# Design review: a minibinder for Leptospira ferrous iron transport protein A

Target, ferrous iron transport protein A from Leptospira: MSKEFFVLSELPKDARGEIIEMKRESISDSFITELLELGLFPGANFKVLDKIESLGKMIVLTNGTKIGLRLLDCRFISVKVLEVDHS

Starting binder, 92 residues: GEPPLSVRRYRVTLTDLDDPEIVEDVTFLDRKPGPITADEVRDRLVLAARNFPRFRKALSDPAVVDEVITRVLAGKPAESIIGLLVRMLREQ

Computed backbone of the complex, before any changes:
Amino acid sequence: MSKEFFVLSELPKDARGEIIEMKRESISDSFITELLELGLFPGANFKVLDKIESLGKMIVLTNGTKIGLRLLDCRFISVKVLEVDHS
Amino acid sequence: GEPPLSVRRYRVTLTDLDDPEIVEDVTFLDRKPGPITADEVRDRLVLAARNFPRFRKALSDPAVVDEVITRVLAGKPAESIIGLLVRMLREQ
Repeated sequence: MSKEFFVLSELPKDARGEIIEMKRESISDSFITELLELGLFPGANFKVLDKIESLGKMIVLTNGTKIGLRLLDCRFISVKVLEVDHS
Repeated sequence: GEPPLSVRRYRVTLTDLDDPEIVEDVTFLDRKPGPITADEVRDRLVLAARNFPRFRKALSDPAVVDEVITRVLAGKPAESIIGLLVRMLREQ
């Protein structure tokens, strides 16, 4: 089975990807609005800067903005993993 | 589960006291609004320190961490922006 699509919480540090969708049934409208305002919208590219599972937190970089998220919320954000720029 | 509350964002900004052009920041999204707690500040500082290498040594000092927590808790009635000024080590 090919694993081309993931949820954001599954990605490791330094992974690069593209936002595919947000599971609106599991995320409040206000949270989605904040994500969109910060540049995390469907089609946006991002990089995972850090992930600390013991703290339940992740930091992603998108459009020059560093955004800290709870890993619990990242389970509801569908992503596609992109290849790295270098070997 | 989750209450029908608006999400609040918190911006953690670390600035060098002697060189304000040296700045690191990250904006955190919490699903639960309201004042940030001491534990939440500490958790965010742990994550920030891993991503802000020029401030990592200062943030390994418990006195600096305690001062950050104190300033954040004192300065946040309705404000979701958190500022931190870190003294340059060369002035110790």

In the starting model, the binder's second strand paired with the target backbone at Lys66 and Gly68. On one side, binder Val7, Arg9 and Leu29 met a helical face carrying target Phe31, Glu34, Leu35, Glu37 and Leu38, while binder Arg31 reached target Arg70 and Asp73. On the other, the binder's first helix covered target Asp50, Ile52, Leu55, Lys57 and Ile59.

All structures here were modeled, and every binding outcome is a prediction drawn from those models, not a measurement. Mutations always refer to the binder, and each mutant was compared with the parent sequence, meaning the best design at that point.

## The paired strand and its flanks

With Ser6Asn/Glu24Met/Phe28Trp in place, the binder was predicted to fall far short of the parent sequence. No reliable pose emerged. Binder Ser6 had only grazed the target, but Glu24 had formed a salt bridge with target Lys66, which methionine cannot do. Binder Phe28 had rested on target Gly68, where a larger ring may have crowded the strand pairing.

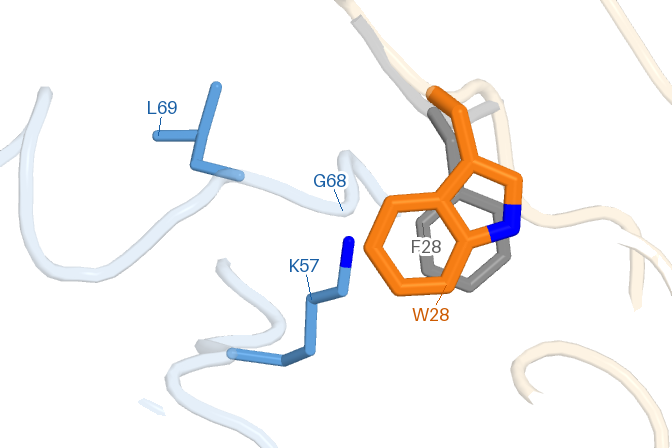
Phe28Trp near target Lys57, Gly68 and Leu69, with the old side chain gray, the new one orange and target residues blue. Throughout, dashed lines are the polar contacts of just the one model drawn; some don't hold up in repeat predictions, and the text doesn't count them.

Introduced into this binder, Arg9Tyr/Val46Ala was a predicted setback. Binder Arg9, on the first strand, had formed salt bridges with target Glu34 and Glu37, and Val46 had leaned on target Leu55. The mutant could not be placed with confidence, and either the lost charge or the smaller helix side chain could have been responsible.

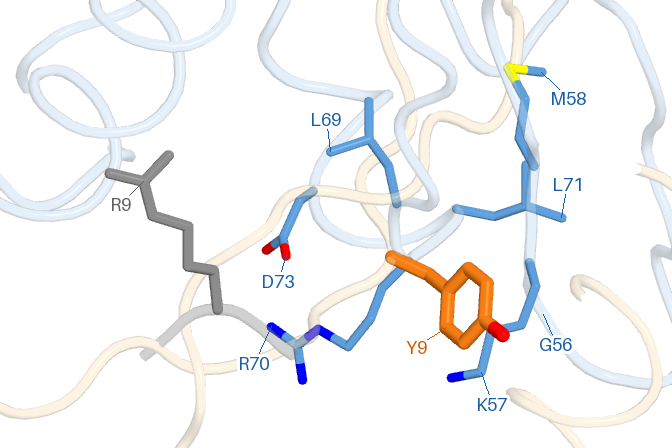
Arg9Tyr, laid onto the parent's pose, with target Lys57, Leu69, Arg70 and Asp73.

Judged against the parent sequence, Glu2Asp/Val7Leu/Leu47Glu conferred much weaker computed binding. Its placement was uncertain. Binder Glu2 had made no lasting contact, whereas Val7 had sat against target Ser30, Phe31 and Glu34. Binder Leu47 had covered target Ile52, Lys57 and Ile59, a largely nonpolar patch where burying a carboxylate would probably be costly.

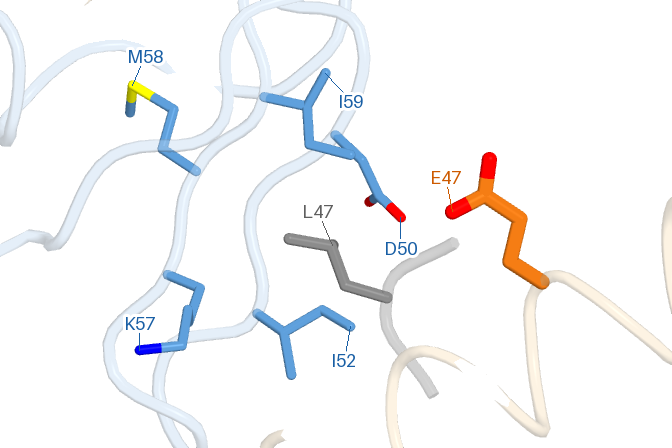
Leu47Glu, laid onto the parent's pose, with target Asp50, Ile52, Lys57 and Ile59.

For Val7Ala/Asp43Asn/Phe52Leu, predicted affinity went down. The model settled on no dependable arrangement. Binder Asp43 and Phe52 had merely brushed target Leu55 and Lys66, respectively, so reduced packing at position 7 was a reasonable suspect, though it was not isolated.

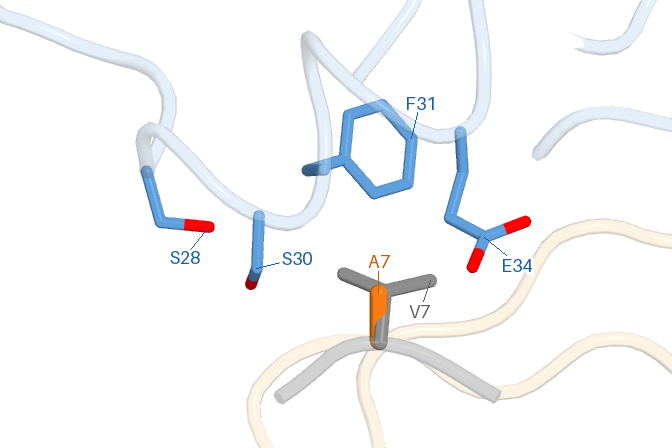
Val7Ala beside target Ser30, Phe31 and Glu34.

When Val7Leu/Asn51Glu modified the binder, its predicted affinity fell sharply. Again there was no trustworthy pose. Binder Asn51 had hydrogen-bonded to target Asp50, and glutamate would bring like charges together there. Leucine at position 7 may also have fitted the target helix poorly.

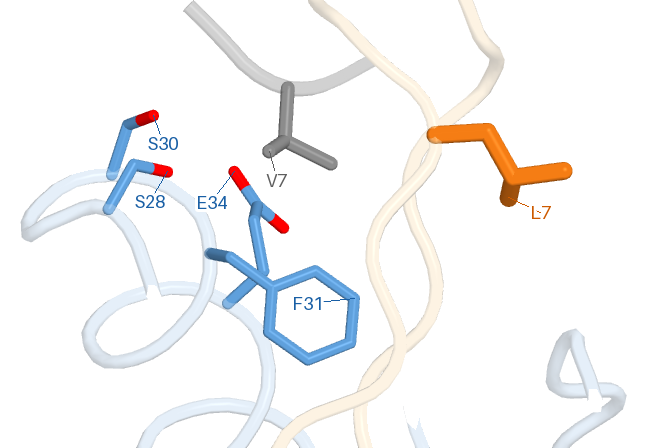
Val7Leu, laid onto the parent's pose, beside target Ser30, Phe31 and Glu34.

## The strand's end and the helix near target Asp50

With Glu2Val/Leu29Met/Asn51Val in place, the binder appeared to roughly match the parent sequence in the model. Binder Met29 kept leucine's backbone hydrogen bond to target Gly68 and its packing on Phe31, Glu34, Leu35 and Leu38, but lost Leu69. Binder Val51 traded the hydrogen bond to target Asp50 for contact with Ile59, and position 2 stayed clear of the target. That hydrogen bond therefore seemed dispensable. The mutations were not kept.

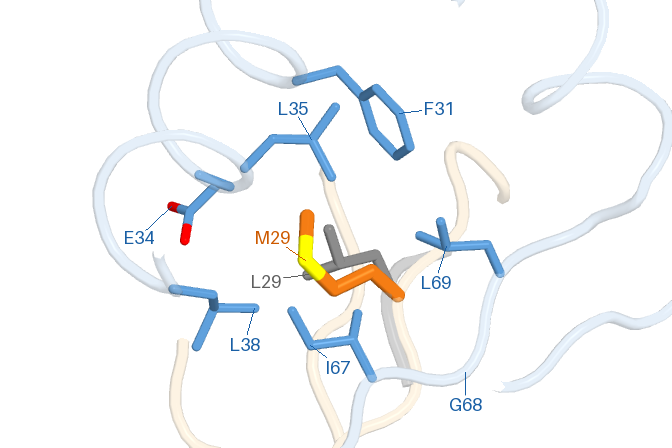
Leu29Met among target Phe31, Glu34, Leu35, Leu38 and Leu69.

Introduced together, Arg31Gln/Ala49Arg/Asn51Gln made a large improvement in predicted binding and became the parent sequence. Binder Arg31 had formed a salt bridge with target Asp73, but at the price of lying near the positive Arg70. The neutral glutamine hydrogen-bonded to target Asp73 and the Ser28 backbone and lay against Ile27 and Phe31, plausibly keeping polar contact without the repulsion.

Binder Gln51 left target Asp50 for Leu49 and Ile59, while Arg49 made no persistent contact. The gain came despite losing the salt bridge from binder Glu24 to target Lys66, and could not be assigned to any one mutation.

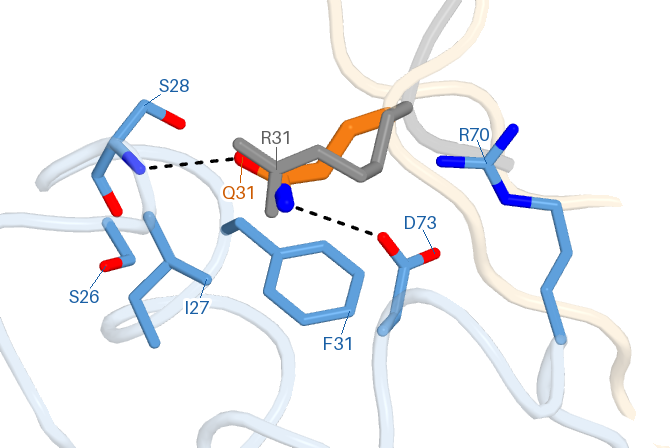
Arg31Gln with target Ile27, Ser28, Phe31, Arg70 and Asp73.

Judged against this parent sequence, Thr27Ile/Gln31Met/Val64Phe conferred improved binding in the model, and all three were carried forward. Binder Ile27 preserved threonine's backbone bonds to target Lys66 and Gly68, and offered target Leu38 a fully nonpolar, strand-favoring neighbor. Binder Met31 gave up the bond to target Ser28 but extended its packing to Asp73 and Phe76, with its backbone bonding to Asp73. Position 64 remained away from the target. Better hydrophobic packing was a possible explanation, although binder Val26 and Leu29 each lost some contact.

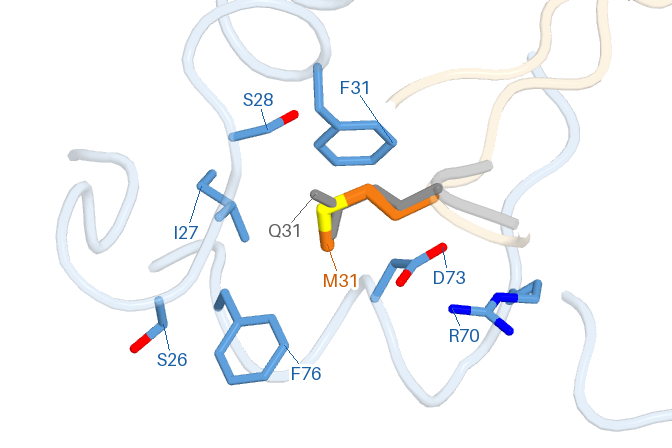
Gln31Met with target Ile27, Ser28, Phe31, Asp73 and Phe76.

For Ser6Glu/Met31Gln, predicted affinity was essentially flat, and the parent sequence stayed. Binder Gln31 exchanged methionine's contact with target Phe76 for hydrogen bonds to the Ser26 and Ser28 backbone, while position 6 had no stable partner before or after. Polar bonding and nonpolar packing may have been of similar value at position 31.

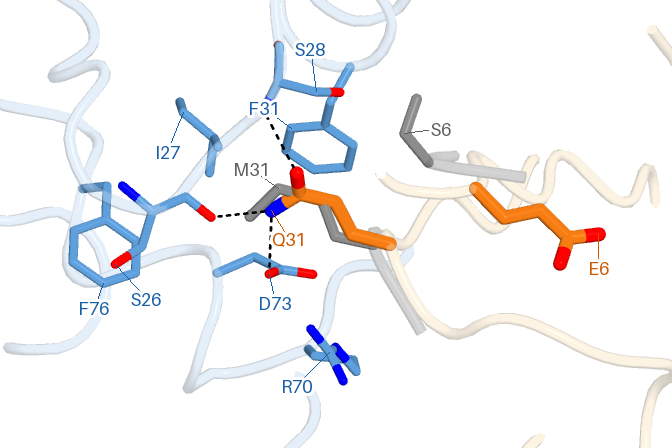
Met31Gln and Ser6Glu with target Ser26, Ser28, Phe31, Asp73 and Phe76.

## The first helix and the periphery

When Asp43Asn/Leu47Arg modified the binder, its computed affinity dropped steeply. No convincing complex formed in the model. Binder Asp43 had by then been resting on target Leu55, and Leu47 on Ile52, Lys57 and Ile59. Arginine would put a positive charge on that greasy patch, next to a lysine. Both charges tried at position 47 had now accompanied large losses, suggesting a need for a nonpolar side chain.

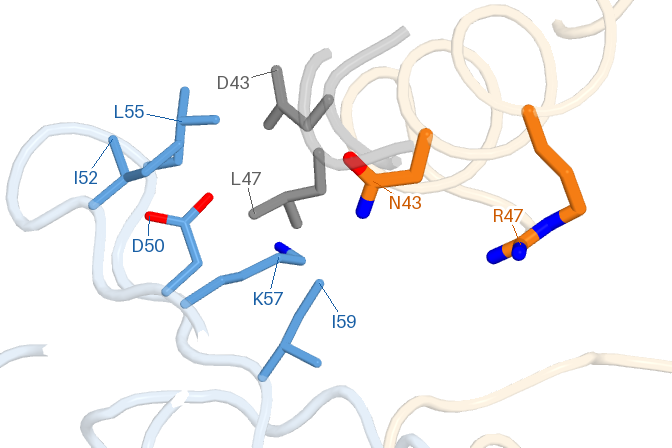
Leu47Arg and Asp43Asn, laid onto the parent's pose, with target Ile52, Leu55, Lys57 and Ile59.

With Ser6Glu/Glu40Asp/Glu91Ile in place, the binder was predicted to underperform the parent sequence. None of these positions touched the target consistently in either design, and binder Asp43 even gained a salt bridge to target Lys57. The contacts did not explain the decline.

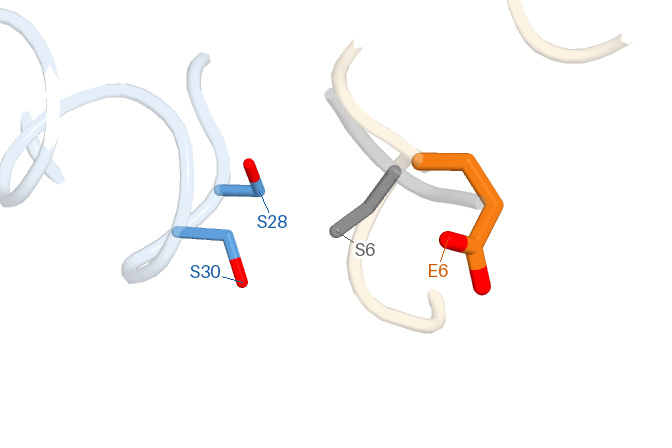
Ser6Glu near target Ser28 and Ser30.

Introduced into the binder, Met31Gln/Ile81Ala was a predicted improvement and became the parent sequence. Binder Gln31 let go of target Phe76, kept Ile27 and Phe31, and hydrogen-bonded to Asp73 and to both the backbone and side chain of Ser28. Position 81 lay outside the interface, and an unfavorable approach of binder Arg50 to target Lys13 disappeared. Because Met31Gln had been neutral alongside Ser6Glu, the difference may have come from its companion mutations, by a route the contacts did not reveal.

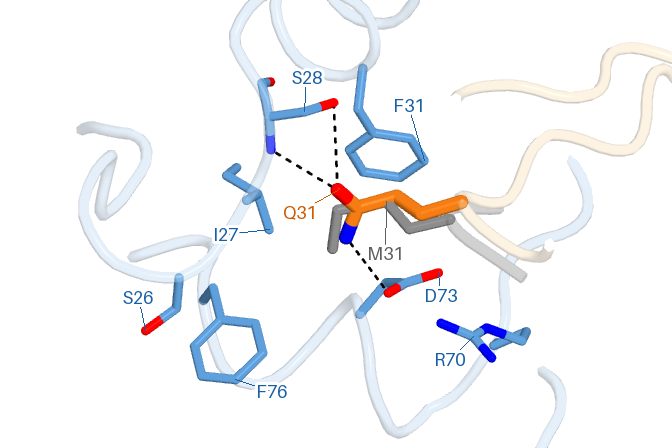
Met31Gln with target Ile27, Ser28, Phe31, Asp73 and Phe76.

## The acidic patches and the central strand

Judged against the parent sequence, Arg9Thr/Arg50Lys/Phe52Val conferred greatly diminished predicted binding. Binder Thr9 only skimmed target Glu34, whereas arginine had paired with Glu34 and Glu37 and lain against Leu38. Binder Val52 lost phenylalanine's contact with target Lys66. Since binder Lys50 retained both the salt bridge to target Asp50 and the packing on Ile52, positions 9 and 52 were the likelier causes.

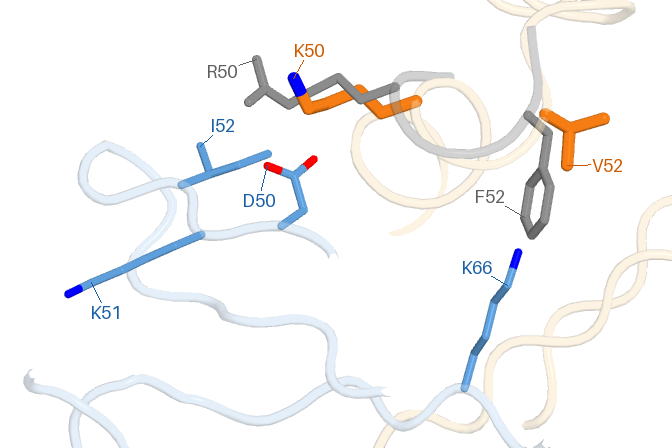
Arg50Lys and Phe52Val with target Asp50, Ile52 and Lys66.

For Val7Tyr/Asp30Tyr/Arg50Trp, modeled affinity went far down. The binder had no well-defined position. Bulky rings replaced binder Val7 against the target helix, Asp30 against target Arg70, and Arg50 against target Asp50 and Ile52. Crowding and lost charge complementarity could both have contributed.

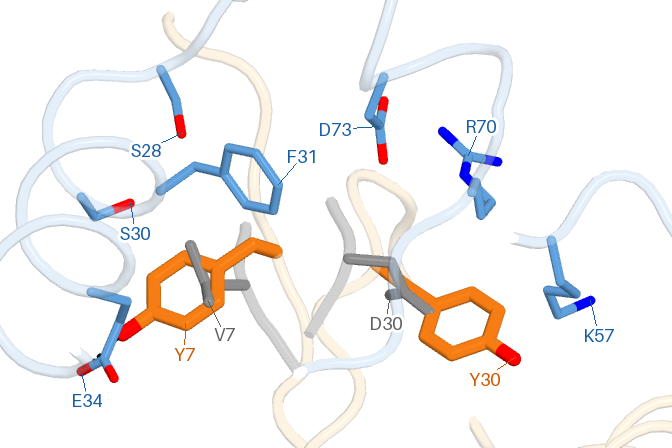
Val7Tyr and Asp30Tyr with target Ser30, Phe31, Glu34 and Arg70.

When Ile27Ala/Asp30Ser/Asp43Pro modified the binder, its expected affinity fell heavily. The pose was unresolved. Alanine would offer target Leu38 less surface than binder Ile27 had, and favors strands less. Serine removed the negative charge beside target Arg70, and proline risked distorting the binder helix where it met target Leu55.

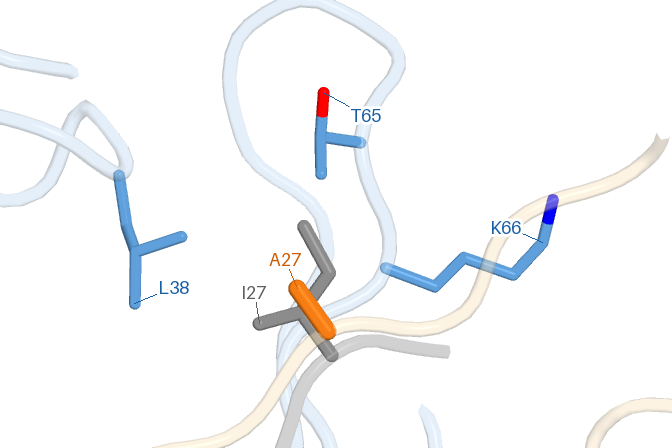
Ile27Ala with target Leu38, Thr65 and Lys66.

With Phe28Leu/Gln31Tyr/Gln92Lys in place, the binder was predicted to trail the parent sequence by a wide margin. No credible pose was found. Leucine removed the flat ring over target Gly68, and tyrosine was unlikely to reproduce binder Gln31's bonds to target Ser28 and Asp73. Binder Gln92 had hydrogen-bonded to target Glu34. Lysine might have suited that acid, but any benefit was hidden in this combination.

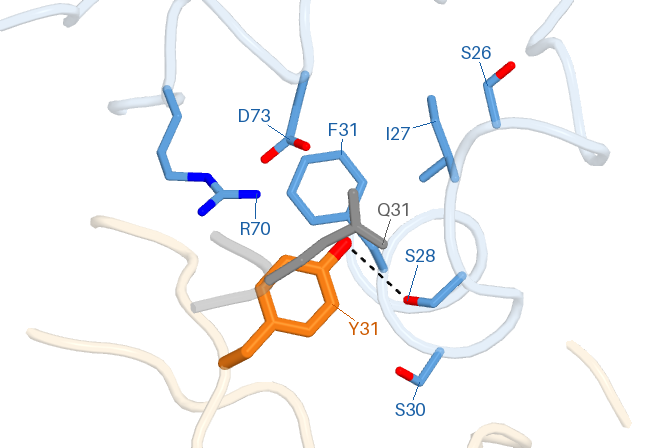
Gln31Tyr with target Ile27, Ser28, Phe31, Arg70 and Asp73.

Introduced into the binder, Arg9Ile/Arg50Gln/Phe52Tyr was a major predicted setback. Binder Ile9 touched target Glu34 but could not replace the salt bridges. Binder Gln50 lost its hold on target Asp50 and Ile52, and Tyr52 no longer rested on target Lys66. Losing the charge pairs at both acidic patches probably outweighed small packing gains along the strand.

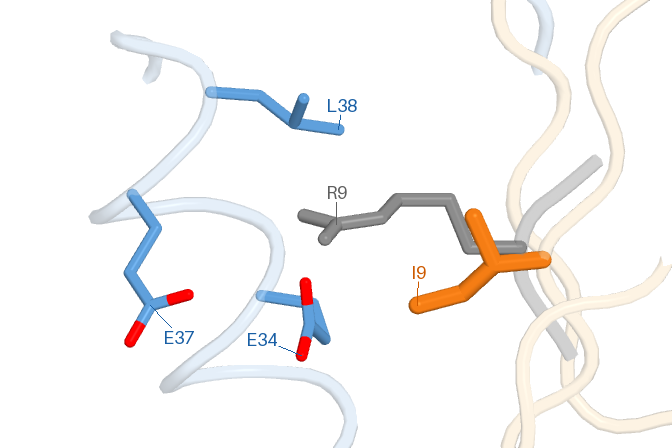
Arg9Ile with target Glu34, Glu37 and Leu38.

## What the predictions favor

The best design carried Thr27Ile/Arg31Gln/Ala49Arg/Asn51Gln/Val64Phe/Ile81Ala and was predicted to bind far better than the starting binder, with a confidently modeled interface.

Final sequence: GEPPLSVRRYRVTLTDLDDPEIVEDVIFLDQKPGPITADEVRDRLVLARRQFPRFRKALSDPAFVDEVITRVLAGKPAESAIGLLVRMLREQ

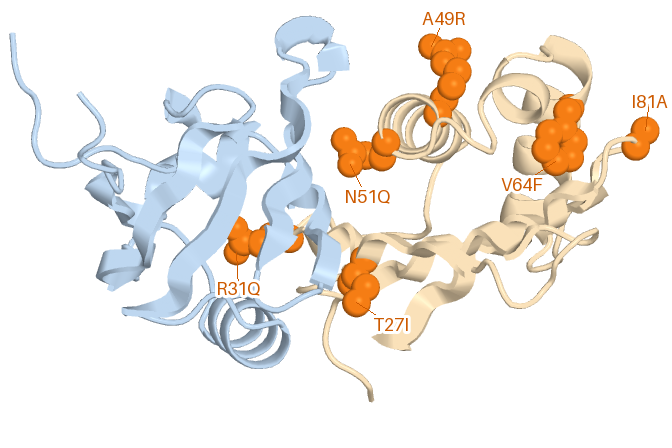
The final complex, with the target pale blue, the binder pale orange and side chains that differ from the start shown as orange spheres.

Since mutations always came in groups, the preferences at individual positions are inferences. The predictions favored a strand paired with target Lys66 and Gly68, with binder Ile27 against target Leu38, Phe28 over Gly68, and leucine or methionine at position 29 against the target helix. Binder Val7 appeared well sized for target Ser30, Phe31 and Glu34, as every smaller or larger replacement came with a predicted loss.

Around that core, the models favored binder Arg9 for target Glu34 and Glu37, a positive residue at position 50 for target Asp50, and Asp30 beside target Arg70. Neutral glutamine or methionine suited binder position 31, between target Phe31 and Asp73. Along the binder helix, Val46, Leu47 and Gln51 covered target Leu55, Ile52, Ile59 and Leu49, and the following Phe52 lay on target Lys66.

The predictions argued against charge at binder position 47, an acid at 51, new bulky rings at 7, 30, 31 or 50, proline at 43, and giving up Arg9 or Phe28.